# A helical minibinder against a heme biosynthesis enzyme from Cytophagales

Target sequence: MANLNRISQLLDYINEDPDDPFNFYALAIEYQQQDKNRAKEYFELLLERFPLYLPTYFHAAVCFIEWQEFAKAGQIYKKGITLAQQQGNQHAERELRNAYLNFQLEYED

Starting binder sequence: DDDDDDDDDDDDSVLALFPELAFRLLQTYREYGISLEELERQIWMLYFHVKYGGITKRQLIILFQIIVDQVENR

Predicted structure:
Amino acid sequence: MANLNRISQLLDYINEDPDDPFNFYALAIEYQQQDKNRAKEYFELLLERFPLYLPTYFHAAVCFIEWQEFAKAGQIYKKGITLAQQQGNQHAERELRNAYLNFQLEYED
Amino acid sequence: DDDDDDDDDDDDSVLALFPELAFRLLQTYREYGISLEELERQIWMLYFHVKYGGITKRQLIILFQIIVDQVENR
């Protein structure tokens, strides 16, 4: 299921570059089908330690949608929109708002 | 001092890989009978990461391999 060799490589990359959120993000994806609790823990780590990493807000929201935790997904989208606004990143804000609107149309009814 | 351009890992060079990887994802999803909606969601997540995540070509390939492996090993 999860690729143990790739997990070991990602942990080594974390040792070498602990300030790069990508390695934690890749681990979250690696676990998302095998161990949803582990994947959730990595997404929470990303939100806590790397709050400026915009892709977390989009991908974590998608995962919580797949796990049918729609209230959490909505909260994550809203945080991502606020972050994009605070960074002045109007393009990312627009794309996150579009994703959130599509989510609302399909799942919040 | 000659590091004023990172041509190997700038956003444009990473984005140039995206069409080929998206096409290979399409082939993988069709081979394993995965819905086009799920494929479209995965392509969109990769695209967002490239545009706003600042990832390298190596990192993009890692994400691609994870996704393909999960499809092939499910």
């Amino acid at each position: 299921m999860a690729n143990l060799n790739r997990i070991s490589q990602l942990l080594d990359y974390i040792n070498e570059d602990p300030d790069d959120p990508f390695n934690f993000y890749a681990l979250a994806i690696e676990y998302q089908q095998q161990d949803k609790n582990r994947a959730k823990e990595y997404f929470e780590l990303l939100l806590e330690r790397f709050p400026l990493y915009l892709p977390t807000y989009f991908h974590a929201a998608v995962c919580f949608i797949e796990w049918q935790e729609f209230a959490k997904a909505g909260q994550i989208y809203k945080k991502g929109i606020t972050l994009a606004q605070q960074q002045g990143n109007q393009h990312a804000e627009r794309e996150l708002r579009n994703a959130y609107l599509n989510f609302q149309l399909e799942y919040e009814d | 001092d000659d590091d004023d351009d990172d041509d190997d890992d700038d956003d444009d060079s990473v984005l140039a890989l995206f069409p080929e990887l998206a096409f290979r994802l399409l082939q993988t999803y069709r081979e394993y009978g995965i819905s086009l909606e799920e494929l479209e969601r995965q392509i969109w997540m990769l695209y967002f990461h490239v545009k706003y995540g600042g990832i390298t070509k190596r990192q993009l390939i890692i994400l691609f391999q994870i996704i393909v492996d999960q499809v092939e090993n499910r």

The target is a Cytophagales enzyme of heme biosynthesis, possibly just one domain of it, and the site is largely helical. The 74-residue binder lays its helix 2 across target residues Y53, P55, F58, H59 and V62, reaching toward A92 and E95. Its helix 3 follows a hydrophobic strip of target F22, Y25, A26 and I29, bordered by the polar R6, D20, Q32 and Q33.

Nothing here is measured in a lab: both the structures and the effect of each mutation are computational predictions. Mutations are always in the binder, and each mutant is compared with the parent sequence, the best design up to that point.

## Position 49 and the helix 3 face

The first mutation is H49->F. The histidine rests against target Y25, Y53 and P55 and hydrogen-bonds to Y53. The mutant is a poorer predicted binder. Phenylalanine keeps those neighbours and adds target F22, but it cannot make the hydrogen bond, and binder I55 and L63 lose touch with target F22 and A26, respectively. The larger ring may be crowding the surrounding packing.

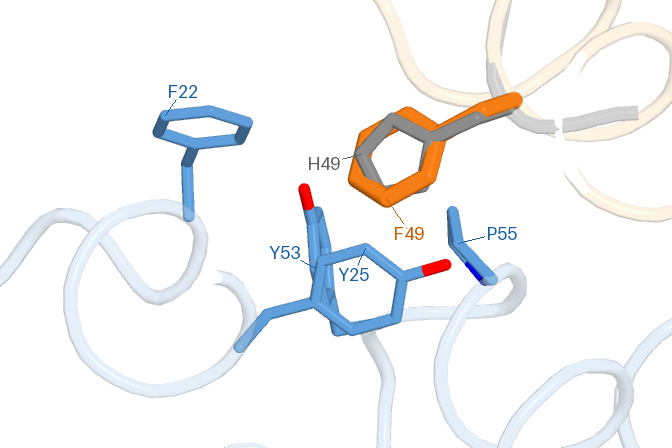
H49->F beside target F22, Y25, Y53 and P55, with the old side chain in gray, the new one in orange and target residues in blue. Dashes in these pictures mark polar contacts in a single prediction; the discussion ignores those that don't recur across predictions.

Q65->M replaces a helix 3 glutamine that only grazes target R6. Predicted affinity is essentially unchanged. Methionine makes the same glancing contact, so the position probably lies too far out to matter much.

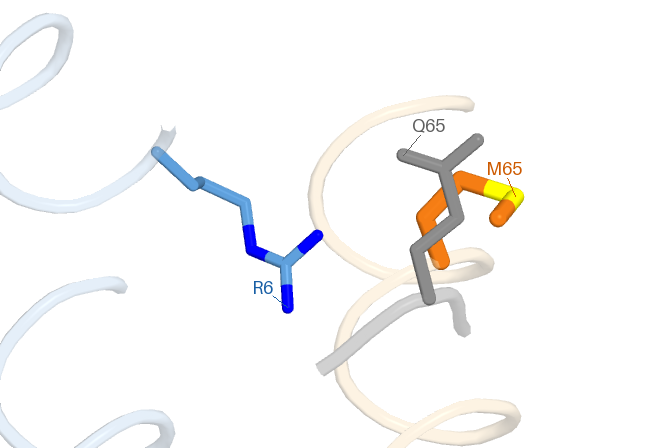
Q65->M near target R6.

R58->L + Q59->N + I66->V + Q70->F runs the length of helix 3. R58 lies on target Y13, Q59 bonds to target D20 and touches F22, and I66 sits against target R6, A26 and I29. Q70 hydrogen-bonds to target Q32 and the backbone of I29 and E30. The modelled interaction gets much weaker, and the binder can no longer be placed reliably. Shortening two contacting side chains while removing the Q70 amide could plausibly loosen the whole helix, though no single mutation can be blamed.

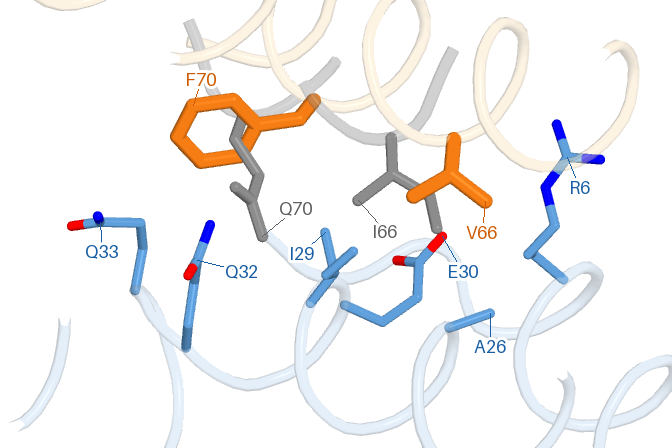
I66->V and Q70->F with target R6, A26, I29, E30, Q32 and Q33.

In Y52->L + I55->N + R58->H + Q65->H, the original tyrosine contacts target H91 and A92, and the loop isoleucine leans on target F22. R58 and Q65 meet target Y13 and R6 as before. This set is expected to reduce affinity sharply. With no trustworthy model of the complex, I can only suspect the loss of an aromatic ring and a hydrophobic loop contact.

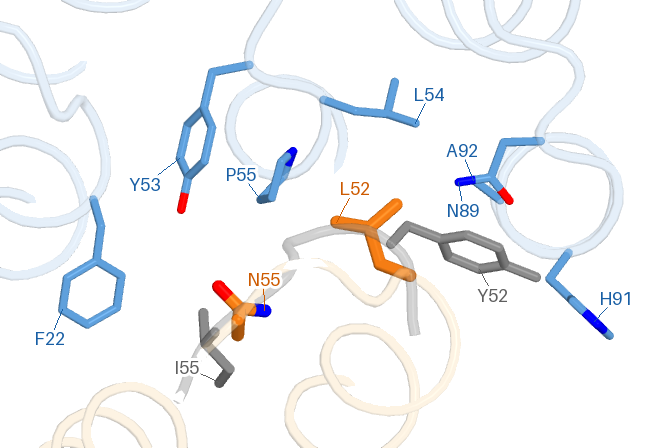
Y52->L and I55->N among target F22, Y53, L54, P55, N89, H91 and A92.

R58->A on its own removes the arginine that lies on target Y13. Predicted binding stays about level, and the starting design remains the parent sequence. Alanine makes no lasting target contact, which suggests that the Y13 interaction is dispensable and that losing R58 does not by itself explain the two preceding results.

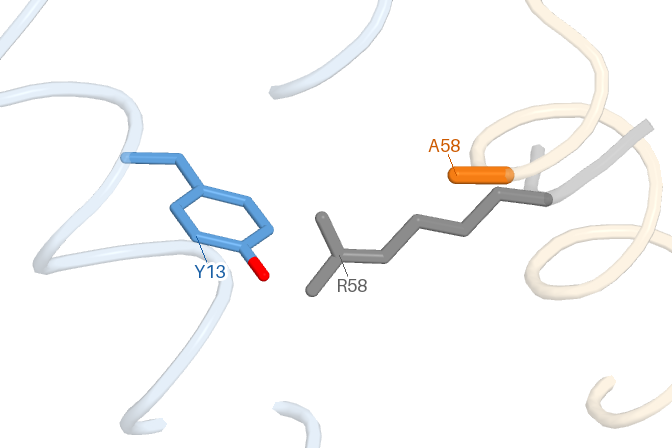
R58->A opposite target Y13.

## Where the two helices meet the target's hydrophobic strip

H49->A returns to the histidine that sits among target Y25, Y53 and P55 and bonds to Y53. The mutant is a far better predicted binder and becomes the parent sequence. Alanine only brushes target Y25 and P55, and binder W44 loses its packing on target E95, but new contacts appear along helix 2. Binder R41 forms a salt bridge with target E66, M45 reaches target I29, and Y47 hydrogen-bonds to target E95. Taken with the phenylalanine result, this suggests that a ring at 49 keeps the helix from settling, at a cost greater than the histidine's hydrogen bond is worth.

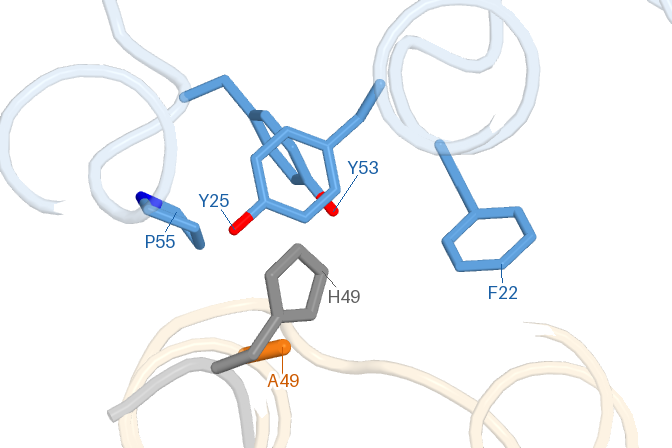
H49->A facing target F22, Y25, Y53 and P55.

M45->K alters the methionine now lying between target I29 and H59. It is predicted to diminish binding greatly. Lysine keeps H59 and finds a hydrogen bond to target Q32, while binder R58 gains one to target Y13, but the I29 contact is gone. Those bonds probably cannot pay for putting a charge in a partly hydrophobic site.

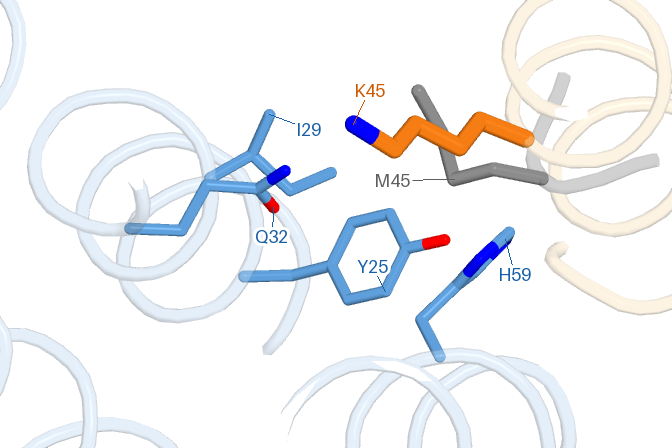
M45->K with target Y25, I29, Q32 and H59.

M45->R + L63->Q + D69->G + Q70->M changes that same methionine along with L63, which covers target F22, Y25 and A26. It also takes in D69, salt-bridged to target R6, and Q70 with its bonds around target I29, E30 and Q32. Expected affinity falls steeply, and no dependable binding geometry emerges. The set puts polar groups at hydrophobic positions, strips two polar anchors and introduces a helix-weakening glycine, any of which could contribute.

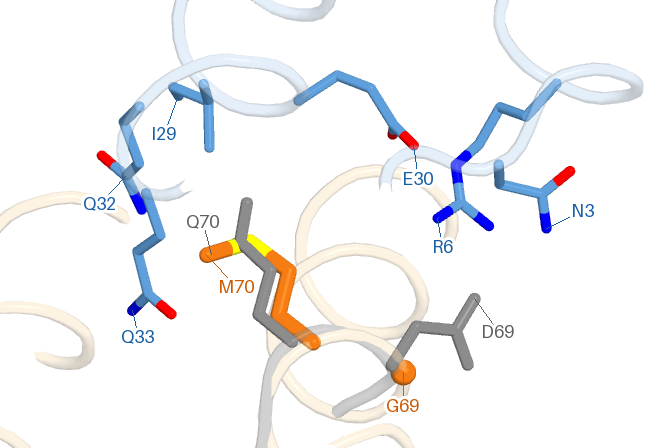
Q70->M and D69->G, laid onto the parent sequence's pose, with target N3, R6, I29, E30, Q32 and Q33.

Q65->E puts an acid in place of the glutamine that skims target R6. The modelled interaction is about as strong as before. Despite the complementary charge, glutamate still hardly reaches the arginine, again consistent with a peripheral position.

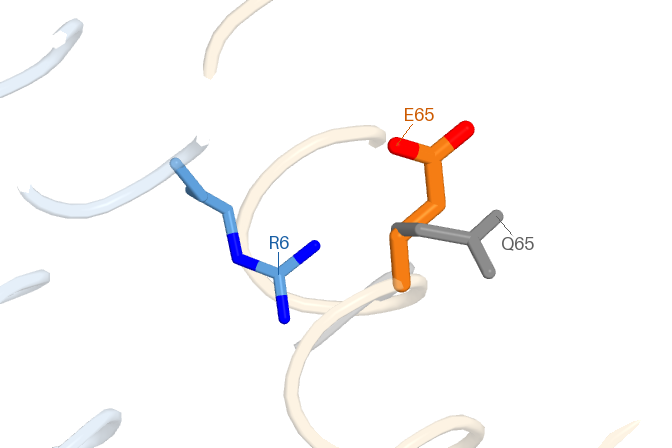
Q65->E near target R6.

With L63->F, the residue replaced is the leucine on target F22, Y25 and A26. The result is a much poorer predicted binder. The ring holds F22 and Y25 but trades A26 for I29. Binder M45 loses target I29, and binder I62 moves from target F22 to R6. A few contacts form elsewhere, including a backbone hydrogen bond from binder G53 to target Y53, but phenylalanine seems too bulky to fit without displacing its neighbours.

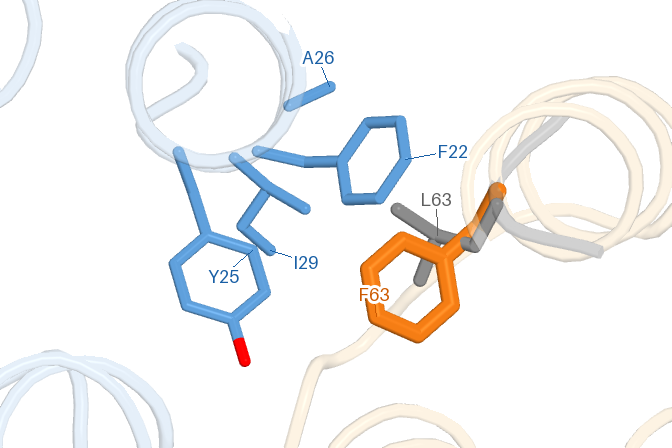
L63->F against target F22, Y25, A26 and I29.

## The loop before helix 2 and the patch around target F58

I34->A trims a loop residue that has no consistent contact with the target. It is predicted to boost binding and is carried forward in the parent sequence. Alanine does not engage the target either, but binder E38 gains a hydrogen bond to target Q33, and binder E37 no longer sits near the like-charged target E106. The effect is presumably indirect, perhaps a small repositioning of the start of helix 2.

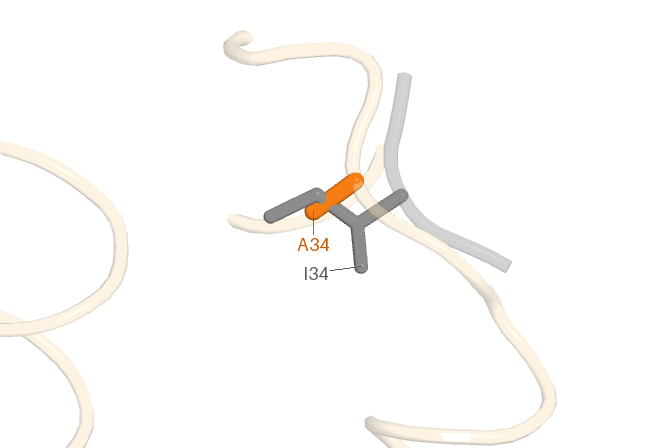
I34->A, with no target residue close enough to be drawn.

Next comes Y47->F + F48->I + I55->R + I62->L. Y47 bonds to target E95, F48 nestles against target F58, E95 and L96, and both isoleucines touch target F22. The modelled interaction weakens greatly. F47, lacking the hydroxyl, makes no stable contact, and neither does R55. I48 reaches only target P55, and L62 turns toward target R6 and Y13. Binder Y52 also loses a bond to target E95, and L63 loses target A26. The thinner coverage of target F22, F58 and E95 is a likely cause, but the mutations cannot be separated.

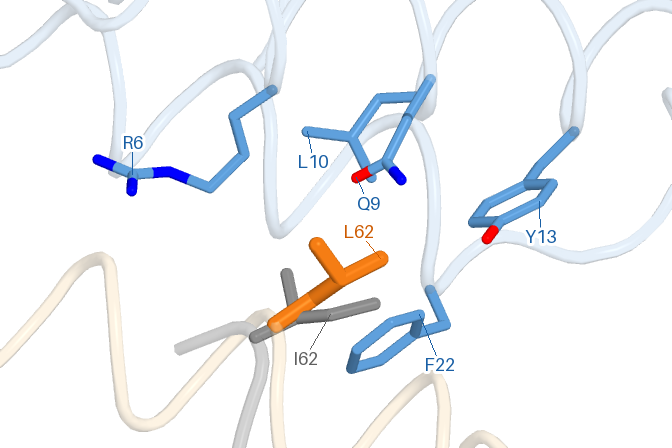
I62->L with target R6, Q9, L10, Y13 and F22.

F48->Q changes only the ring that meets target F58, E95 and L96. This is expected to reduce affinity. Glutamine retains just F58, and binder Y47 lets go of target E95. Binder Y52 moves onto target P55 and F58, and W44 onto target E95, but in this background the rearrangement apparently falls short of replacing what is lost.

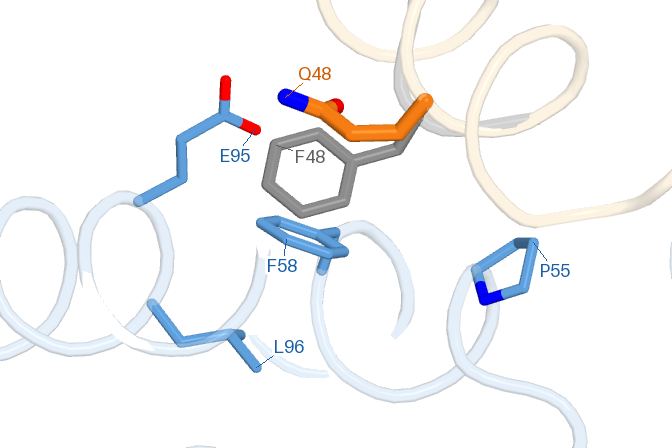
F48->Q beside target P55, F58, E95 and L96.

M45->L swaps the methionine, which at this stage touches target Y25, I29 and H59, for a branched side chain of similar size. Predicted binding is greatly diminished. Leucine touches the same residues, so its own contacts do not explain the drop. Farther along the helix, binder E38 loses its bond to target Q33 and R41 loses its packing on target V62, hinting that helix 2 sits less well here.

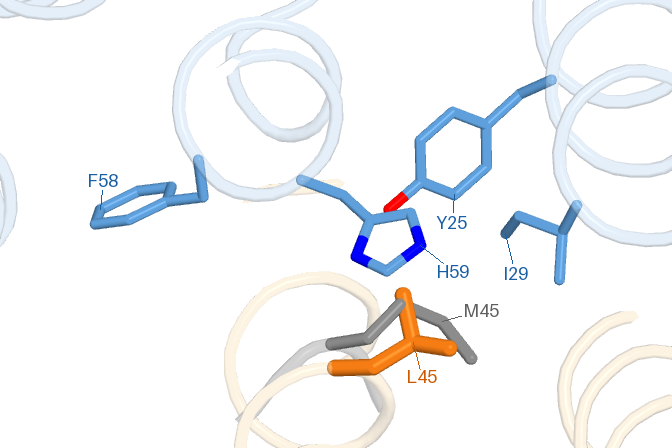
M45->L with target Y25, I29, F58 and H59.

E38->Q + R41->V + A49->M + I62->M involves the E38 bond to target Q33 and the R41 contacts with target V62 and E66. It also changes the small A49 near target Y25 and P55, and I62 on target F22. This mutant is a far poorer predicted binder. Q38 makes no regular contact, and V41 has no salt bridge and scarcely reaches V62. M49 fills the space among target F22, Y25, Y53 and P55, while M62 keeps F22 and adds target L10. Renewed bulk at 49 and the missing salt bridge are both plausible causes, though neither is isolated.

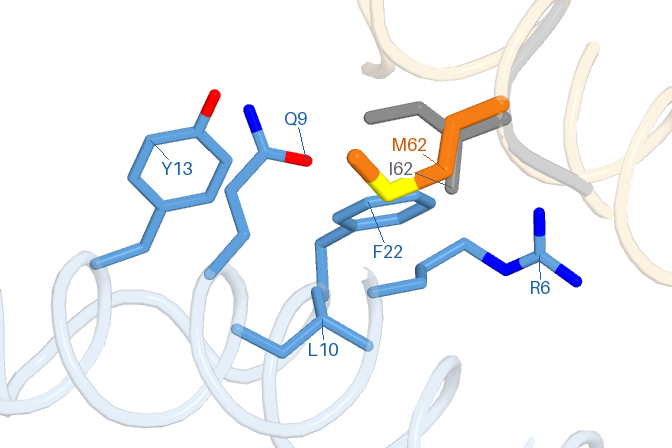
I62->M among target R6, Q9, L10, Y13 and F22.

## The middle of helix 2 and the start of helix 3

I43->L + M45->L + F48->Q + V68->A combines two positions that lack any settled target contact, 43 and 68, with M45 on target Y25, I29 and H59 and F48 on target F58, E95 and L96. The modelled interaction gets stronger, and all four mutations pass into the parent sequence.

L45 now lies on target F58, H59 and V62, a different placement from the one it takes alone. Q48 touches target F58, binder Y52 gains target P55 and F58, and W44 gains target A99. L43 and A68 stay out of contact, and the bonds from binder E38 and Y47 are lost. Since M45->L and F48->Q each lower predicted affinity separately, the gain depends on context. Perhaps removing the ring at 48 lets leucine settle toward target F58, but the mutations at 43 and 68 may also matter.

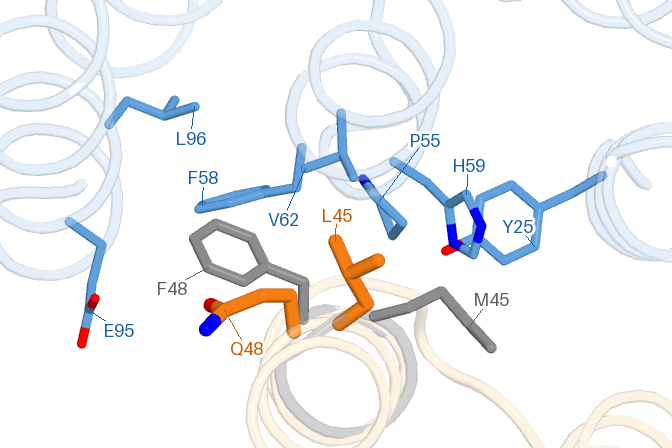
M45->L and F48->Q with target Y25, P55, F58, H59, V62, E95 and L96.

W44->M replaces a tryptophan that now spans target F58 and A99 and hydrogen-bonds to target E95. The change is predicted to diminish binding. Methionine makes no persistent contact, binder L45 slips from target F58 and V62 back to Y25 and I29, and L63 loses target Y25. The indole, with its broad face and hydrogen-bond donor, probably helps hold helix 2 in place.

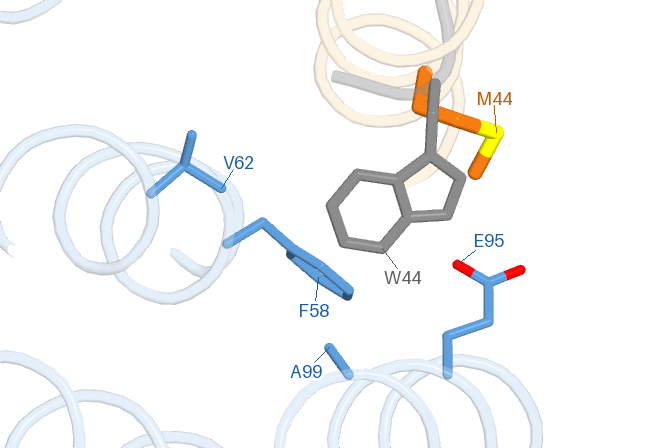
W44->M near target F58, V62, E95 and A99.

R58->Y changes an arginine that currently hydrogen-bonds to target Y13. Expected affinity hardly moves, so the parent sequence stays. Tyrosine keeps a hydrogen bond and also lies against Y13, yet as with alanine, contact at this edge seems to count for little.

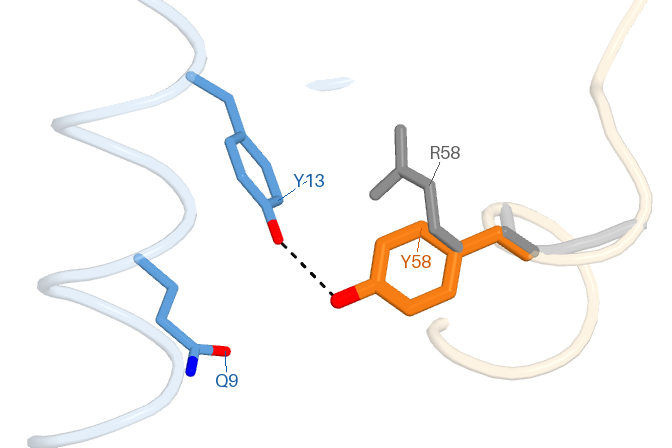
R58->Y beside target Q9 and Y13.

## The resulting complex

The best design carries I34->A + I43->L + M45->L + F48->Q + H49->A + V68->A. It is a far better predicted binder than the starting design, and its interface is modelled with confidence.

Final binder sequence: DDDDDDDDDDDDSVLALFPELAFRLLQTYREYGASLEELERQLWLLYQAVKYGGITKRQLIILFQIIADQVENR

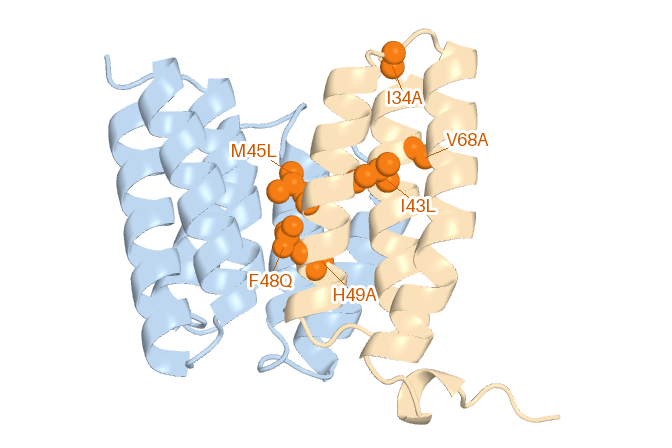
The whole final complex, with the target in pale blue, the binder in pale orange and side chains that differ from the start as orange spheres.

## What the target wants from a binder

On helix 2, the predictions favor a small residue at 49, where alanine clearly outperforms both rings tried. Around target F58 they favor tryptophan at 44 and an uncharged, hydrophobic side chain at 45. The best design pairs leucine at 45 with glutamine at 48, but those should travel with the accompanying changes at 43 and 68, since each is unfavorable alone. Alanine is also preferred to isoleucine at 34, outside the interface.

On helix 3, leucine at 63 suits the strip of target F22, Y25 and A26, with binder I55, I62 and I66 packing around it. Binder Y52 covers target P55, F58 and A92. The polar anchors are binder R41 to target E66, Q59 to target D20, D69 to target R6, and Q70 to target Q32 and the nearby backbone. These anchors, Y52 and the three isoleucines were changed only in groups, so keeping them is prudent, though their individual value is unresolved.

Positions 58 and 65 tolerate the single substitutions tried. The predictions argue against bulk at 49, an aromatic ring at 63, a positive charge at 45, and replacing several established contacts at once.